# Replacements in a nanobody against a Methylophaga peptidase C39 domain-containing protein

The target was a peptidase C39 domain-containing protein from Methylophaga: MNSQSNYWAIVQEETTGCGIAACANLAQISYAEAKQLANSLGIYAEDKRLWSETAHIRQLLSALNIAASKKQTAFDSWDKLPEKALIALKWREKSGNAFWHWAVFIRQGNDAIVIDSAQRLKSPIRTDFGRMKPKWFIEVE

The starting nanobody (VHH), numbered sequentially along its chain, was: EVQLVESGGGVVQPGGSLRLSCVASRILVSKSIMAWYRQTPGNQRDWLATILITGQLLYADSVKGRFTVSRDNAKNTVYLQMNSLRPEDTALYYCRDSRNNYWGQGTLVTVSS

Computed backbone of the complex, before any changes:
């Protein structure tokens, strides 16, 4: 029996790589795999559109055969999230433009986690739901 | 339950070649993101190569040009062709079904004179 049946959590390997890492976490591939695929599509971590628009992350998900809802839904409560979602954390506006940090929400039965790829975190697996304030989410799969 | 069974490992001289096989059951390799990793004692598993559902191939820089991943959908098998083997390629080689996070038991490759 494979003891790695739980999700492994991928930490981003580039300062602005949270969108690439979110896709890696959903596909359960390494950051290097996701980066190589992204770059082959013209998607780079330093492109601000990766964390200020959804088109790049949607293109990457499509290449990984991961279905994503076309609807961006305002966050209400953790209990109302679907079983898997992309969530927008650390929502900020600067000069009329929005920016955020991508993270992944996963629910299995009664257990739920957020996989947050940020390098500064002690653990990329988060259950401190009261400290995370998602703005909106996109249902995946 | 998914099972992945690697085979084809063995002892080979530097500069030699081996082809590893990974036979899958209860999944279709054609609808899976399939990957090869390797591990030396005391270290984390290192990613080597991936074949995406679309058939697109990805390679770690350390093996690009020497290793080739492929699949045979009729045999539900993924292959790793390893050429120009070096002593540092000595490791336990694993096949992985990425999205389901299943691993085989591994096949040992030893590159030594």
């Amino acid at each position: 029996m494979n003891s790695q049946s739980n999700y492994w959590a991928i930490v981003q390997e580039e300062t602005t790589g949270c969108g690439i890492a979110a896709c890696a976490n959903l596909a359960q591939i390494s950051y290097a795999e996701a980066k190589q695929l992204a770059n082959s599509l013209g998607i780079y971590a330093e492109d601000k559109r990766l964390w200020s628009e959804t088109a790049h992350i949607r293109q990457l998900l499509s290449a990984l055969n991961i279905a994503a809802s076309k609807k961006q839904t305002a966050f209400d409560s953790w209990d109302k999230l679907p079983e898997k979602a992309l969530i927008a954390l650390k929502w900020r506006e600067k000069s009329g433009n929005a920016f955020w940090h991508w993270a992944v929400f996963i629910r299995q039965g009664n257990d739920a986690i957020v996989i947050d790829s940020a390098q500064r975190l002690k653990s990329p697996i988060r259950t401190d739901f009261g400290r995370m304030k998602p703005k909106w989410f996109i249902e995946v799969e | 339950e998914v099972q992945l069974v690697e085979s084809g490992g063995g002892v080979v001289q530097p500069g030699g070649s081996l082809r590893l096989s990974c036979v899958a059951s209860r999944i279709l390799v054609s609808k899976s993101i399939m990957a090869w990793y390797r591990q030396t004692p005391g270290n984390q598993r290192d990613w080597l190569a991936t074949i995406l559902i679309t058939g697109q191939l990805l390679y770690a820089d350390s093996v690009k040009g020497r290793f080739t991943v492929s699949r045979d959908n009729a045999k539900n098998t993924v292959y790793l062709q390893m050429n120009s083997l070096r002593p540092e390629d000595t490791a336990l080689y694993y096949c992985r079904d990425s999205r389901n996070n299943y691993w085989g038991q591994g096949t040992l490759v030893t590159v030594s004179s």

All structures and binding changes here were computed predictions, with nothing measured at the bench.

## Round 1: Leu52 to Phe, Ser98 to Met, Asn101 to Glu

In the binder's CDR2, Leu52 rested on target Leu37. In CDR3, Ser98 grazed target Ala27, Gln28 and Ile29, while Asn101 hydrogen-bonded to the backbone of target Asn6. Under these replacements, predicted affinity moved sharply downward. The variant could not be placed reliably, and no single replacement could be blamed. The starting design remained the current lead.

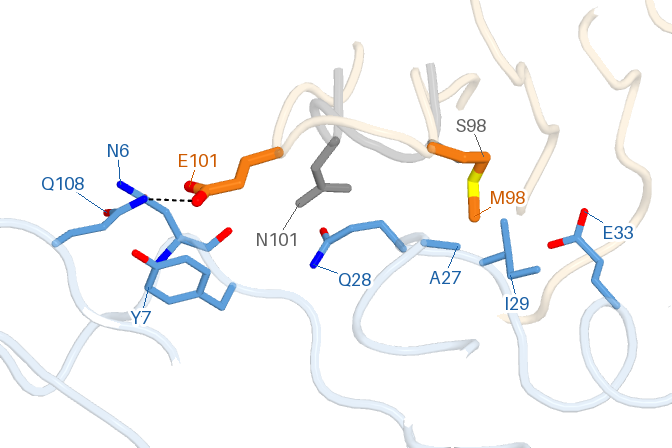
Ser98 to Met and Asn101 to Glu near target Asn6, Ile29 and Glu33, with old side chains gray, new ones orange and target residues blue. The close-ups each come from a single predicted structure, whose polar contacts are dashed; only those that persist from model to model count as bonds in the text.

## Round 2: Gln56 to His, Ser98 to Lys, Asn101 to Gln

Binder Gln56, in CDR2, hydrogen-bonded to target Ser40, while Ser98 skimmed the target around Gln28 and Asn101 held its Asn6 backbone. I'd call this set a predicted winner for binding, and it became the current lead.

The binder shifted. His56 lay against target Leu37 and Ala63, Lys98 met target Ile29 and formed a salt bridge with Glu33, and Gln101 had no lasting partner. Binder Ile33 and Thr54 gained contacts with target Ile29 and Ala63, respectively. In the framework, Tyr37 released target Trp8 and Glu33, and Trp47 left target Ala32. The new charge pair plausibly helped, though this round could not separate the replacements.

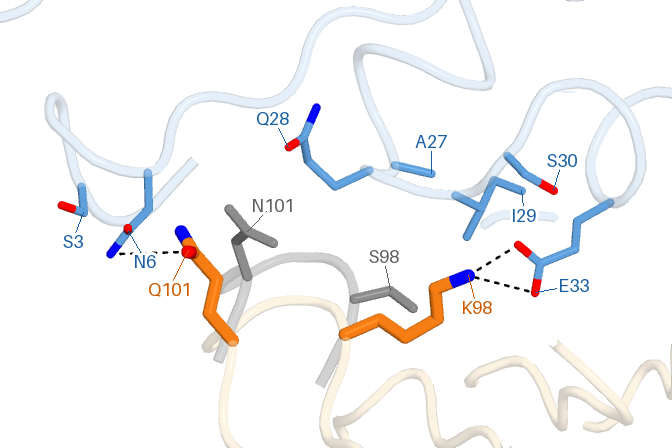
Ser98 to Lys and Asn101 to Gln, with target Asn6, Ile29 and Glu33.

## Round 3: Ile53 to Gln

Ile53, in CDR2, leaned on Asn65 in a target loop. The Gln replacement was computed to be an affinity-reducing change and was dropped. Gln53 only brushed target Leu64 and Asn65, suggesting that branched isoleucine fitted more snugly than a flexible amide, even beside a polar residue.

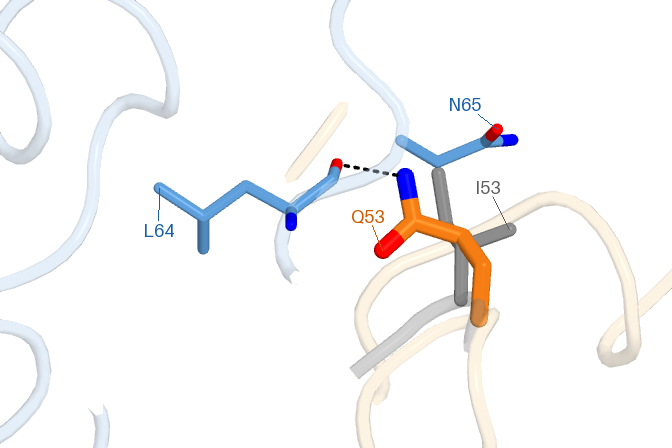
Ile53 to Gln beside target Leu64 and Asn65.

## Round 4: His56 to Lys

Binder His56 touched two helical target residues, Leu37 and Ala63. The Lys variant probably bound much less strongly than the current lead. No dependable complex emerged, but a flexible, charged chain may have been a poor match for that nonpolar patch.

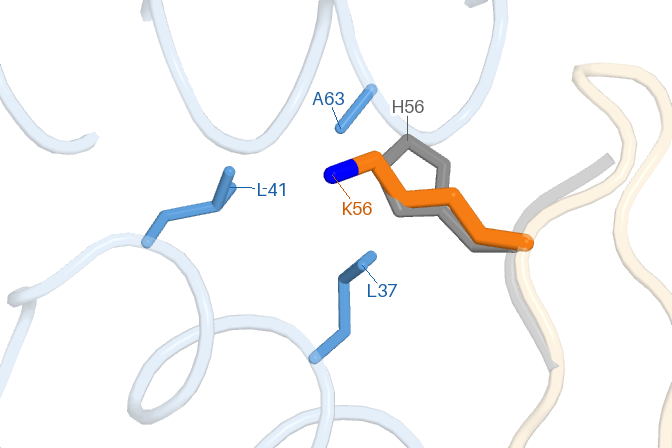
His56 to Lys, overlaid on the current lead's pose, with target Leu37, Leu41 and Ala63.

## Round 5: His56 to Ser

The same histidine, against target Leu37 and Ala63, was next replaced by serine. I'd call this a heavy loser for predicted binding. The binder's position became uncertain, perhaps because serine was too short to cover the surface the ring had reached.

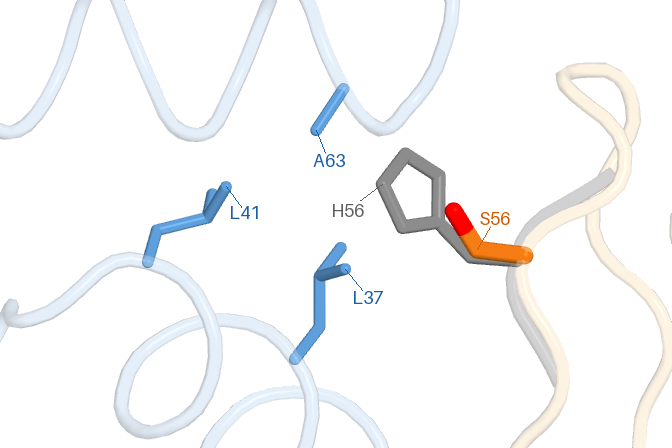
His56 to Ser near target Leu37, Leu41 and Ala63.

## Round 6: Lys98 to Ser

Binder Lys98, which lay along target Ile29 and paired with Glu33, was returned to its original serine. Under this replacement, modelled affinity fell steeply, leaving no trustworthy binding geometry. The reversal isolated part of round 2 and indicated that the current lead depended on lysine, probably for both its reach and its charge.

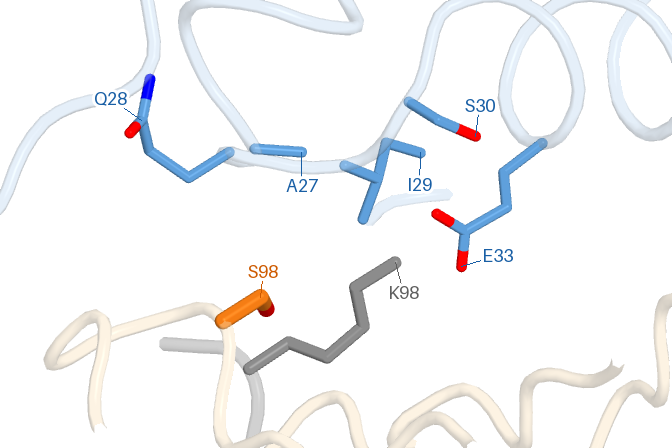
Lys98 to Ser near target Ile29 and Glu33.

## Round 7: Leu58 to Arg

Leu58, in CDR2, sat against Glu33, Gln36 and Leu37 on a target helix. The Arg replacement was predicted to be strongly affinity-reducing, and the complex was no longer well defined. Despite the nearby acid, the site apparently suited a compact hydrophobic group better than a long cation.

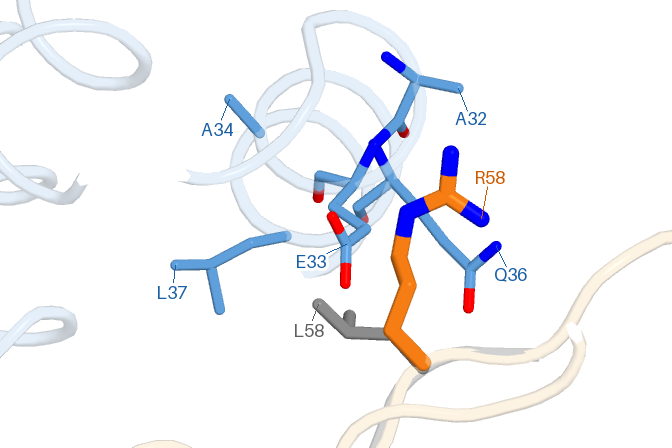
Leu58 to Arg, superimposed on the current lead's pose, with target Glu33, Gln36 and Leu37.

## Round 8: Tyr59 to Asp

Tyr59, in CDR2, hydrogen-bonded through its backbone to target Gln36. The Asp variant was expected to bind less strongly. That bond survived, but binder Ile53 lost its packing against target Asn65, as did Thr54 and His56 against target Ala63. Tyrosine may have helped position CDR2, although its direct contact did not explain the loss.

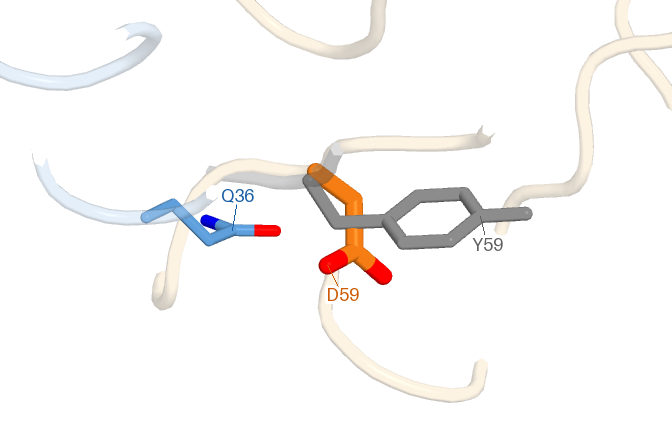
Tyr59 to Asp beside target Gln36.

## Round 9: Asn100 to Phe

Asn100, in CDR3, made no persistent contact with the target. Under the Phe replacement, predicted affinity hardly moved, and the current lead kept asparagine. The ring found no stable partner either, which likely explained the indifference.

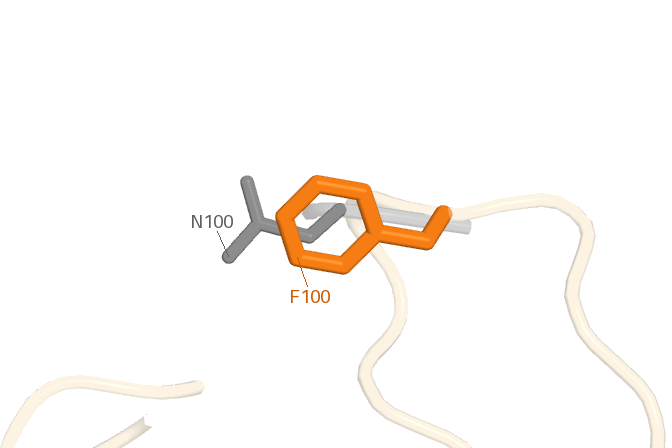
Asn100 to Phe, with the earlier binder overlaid on the new pose and no target residue near enough to draw.

## Round 10: Lys98 to Met

Binder Lys98 offered a hydrocarbon stem to target Ile29 and a charged tip to Glu33. I'd call methionine here a major loser for computed binding. No convincing arrangement was found. Because methionine is roughly as long but uncharged, the result pointed to the salt bridge as the important feature.

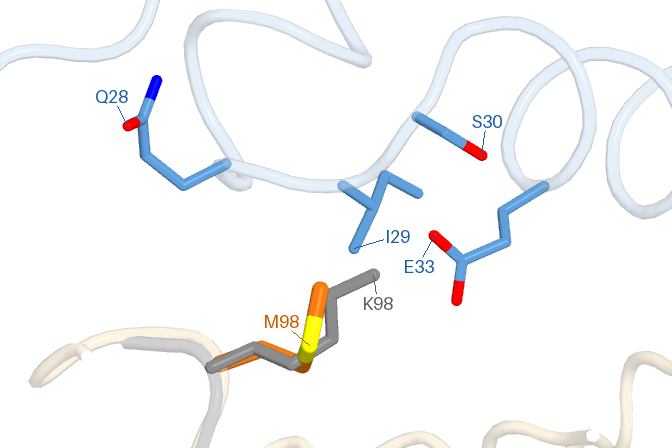
Lys98 to Met, placed on the current lead's pose, with target Ile29 and Glu33.

## Round 11: Lys98 to Trp

Tryptophan then replaced the same lysine beside target Ile29 and Glu33. In the prediction, this was a severely affinity-reducing change, with no settled placement on the target. A broad ring apparently could not make up for the missing charge, and may also have crowded the site.

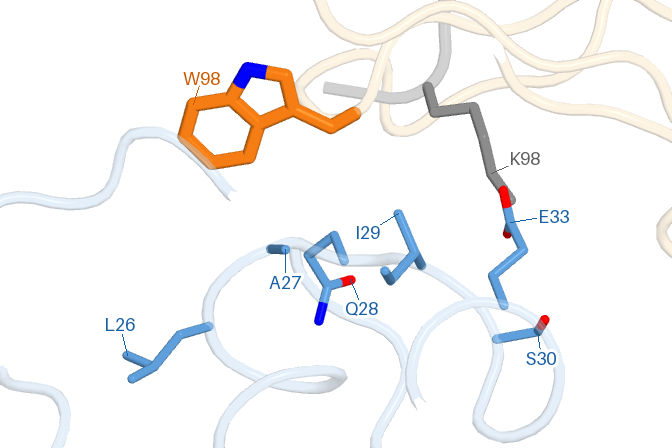
Lys98 to Trp near target Ala27, Ile29 and Glu33.

## Round 12: His56 to Ile, Lys98 to Ser, Gln101 to Pro

In the current lead, His56 touched target Leu37 and Ala63, Lys98 engaged target Ile29 and Glu33, and Gln101 had no regular partner. The combined variant was predicted to bind less strongly and was set aside.

It adopted a different pose, with Ile56 against target Tyr7 and Gln108, Ser98 just reaching target Thr127, and Pro101 unengaged. Losing the salt bridge may have released the earlier orientation, but the individual effects were unresolved.

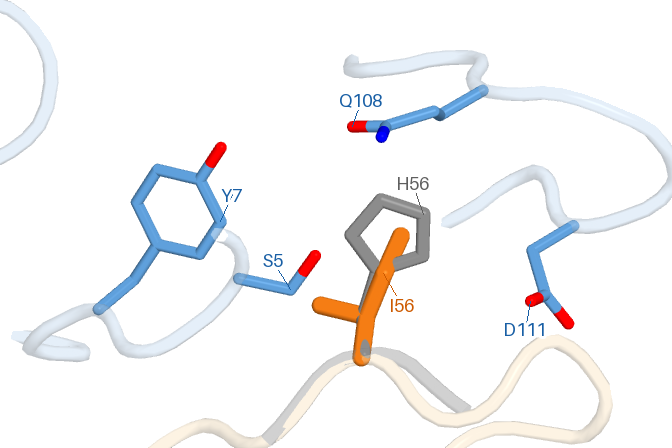
His56 to Ile near target Tyr7 and Gln108, with the earlier binder overlaid on the new pose.

## Round 13: Ile33 to Asn

Binder Ile33, in CDR1, rested against target Ile29. Under the Asn replacement, predicted affinity moved upward, and this variant became the current lead. Asn33 kept that contact and added a hydrogen bond to the backbone of target Ala27. Its amide probably satisfied a backbone group that isoleucine could not, while filling a similar space.

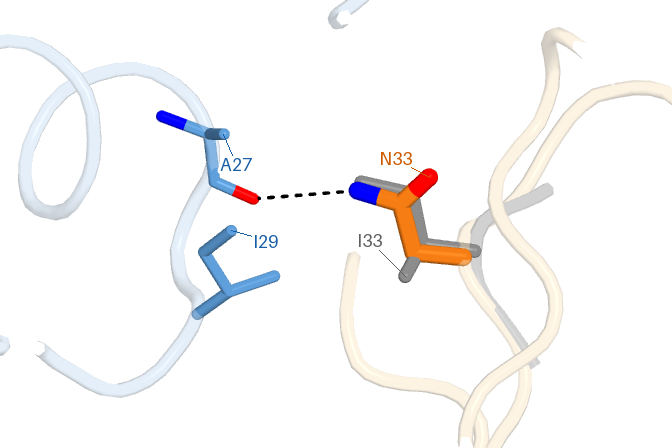
Ile33 to Asn beside target Ala27 and Ile29.

## Round 14: Thr50 to Phe

Thr50, in CDR2, nestled against target Glu33 and hydrogen-bonded to it. I'd call phenylalanine a predicted loser by a wide margin. The variant had no credible docked position. Removing the hydroxyl and putting a bulky nonpolar ring beside the carboxylate likely disrupted this polar site.

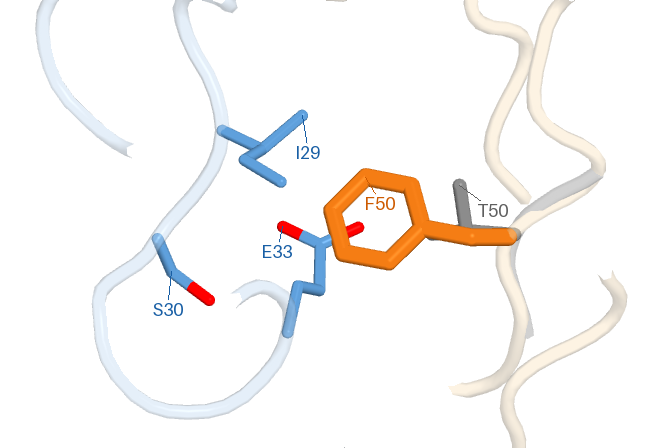
Thr50 to Phe, overlaid on the current lead's pose, with target Ile29, Ser30 and Glu33.

## Round 15: Thr54 to Leu

Thr54, in CDR2, contacted target Ala63 and Asn65 and hydrogen-bonded to the Ala63 backbone. The Leu replacement was computed to be an affinity-enhancing change and was carried forward. Leu54 still touched both residues without the hydrogen bond, while binder His56 lost contact with target Ala63. Better nonpolar coverage may have compensated, but the contacts alone did not explain the gain.

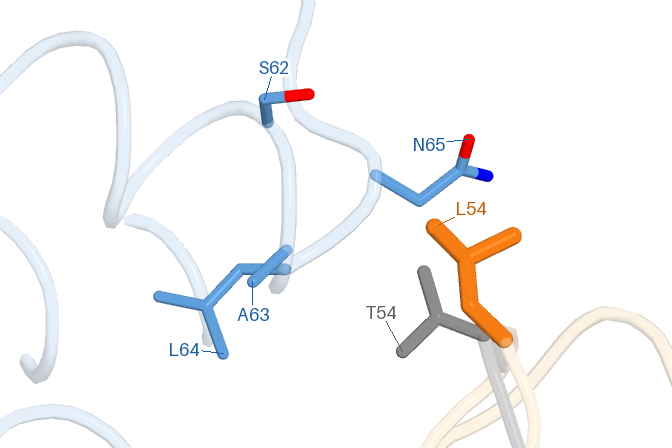
Thr54 to Leu near target Ala63, Leu64 and Asn65.

## The resulting design

The best design came from round 15 and was predicted to bind far better than the start. It carried Ile33 to Asn, Thr54 to Leu, Gln56 to His, Ser98 to Lys and Asn101 to Gln, and its interface was modelled with confidence.

Its sequence was: EVQLVESGGGVVQPGGSLRLSCVASRILVSKSNMAWYRQTPGNQRDWLATILILGHLLYADSVKGRFTVSRDNAKNTVYLQMNSLRPEDTALYYCRDKRNQYWGQGTLVTVSS

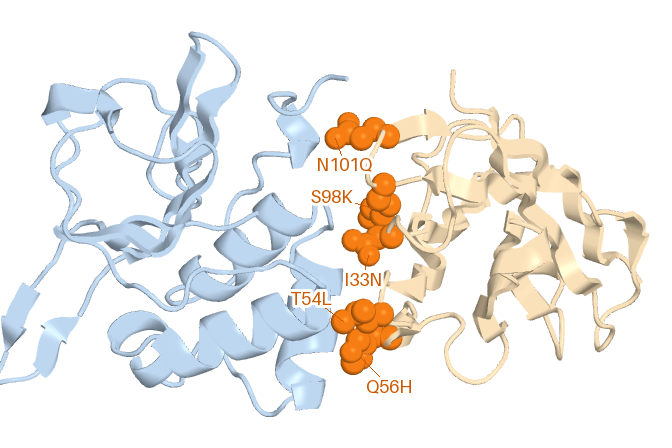
The final complex, with the target pale blue, the binder pale orange and side chains differing from the start as orange spheres.

## What the predictions favored

The predictions favored surrounding target Glu33 with complementary binder groups: a long, positive side chain at 98, a small hydroxyl-bearing one at 50, and a hydrogen bond from framework Trp47, which was never varied. At binder position 33, they preferred a small amide that could touch target Ile29 and bond to the Ala27 backbone.

CDR2 supplied most of the remaining interface. Its Leu52, His56 and Leu58 covered target Leu37, its aliphatic Ile53 and Leu54 met the target around Ala63 and Asn65, and its Tyr59 backbone held target Gln36.

Binder replacements to avoid, according to these predictions, were Ser, Met or Trp at 98, Phe at 50, Lys or Ser at 56, Arg at 58 and, less severely, Gln at 53 or Asp at 59. An aromatic ring at position 100, away from the target, brought no predicted benefit.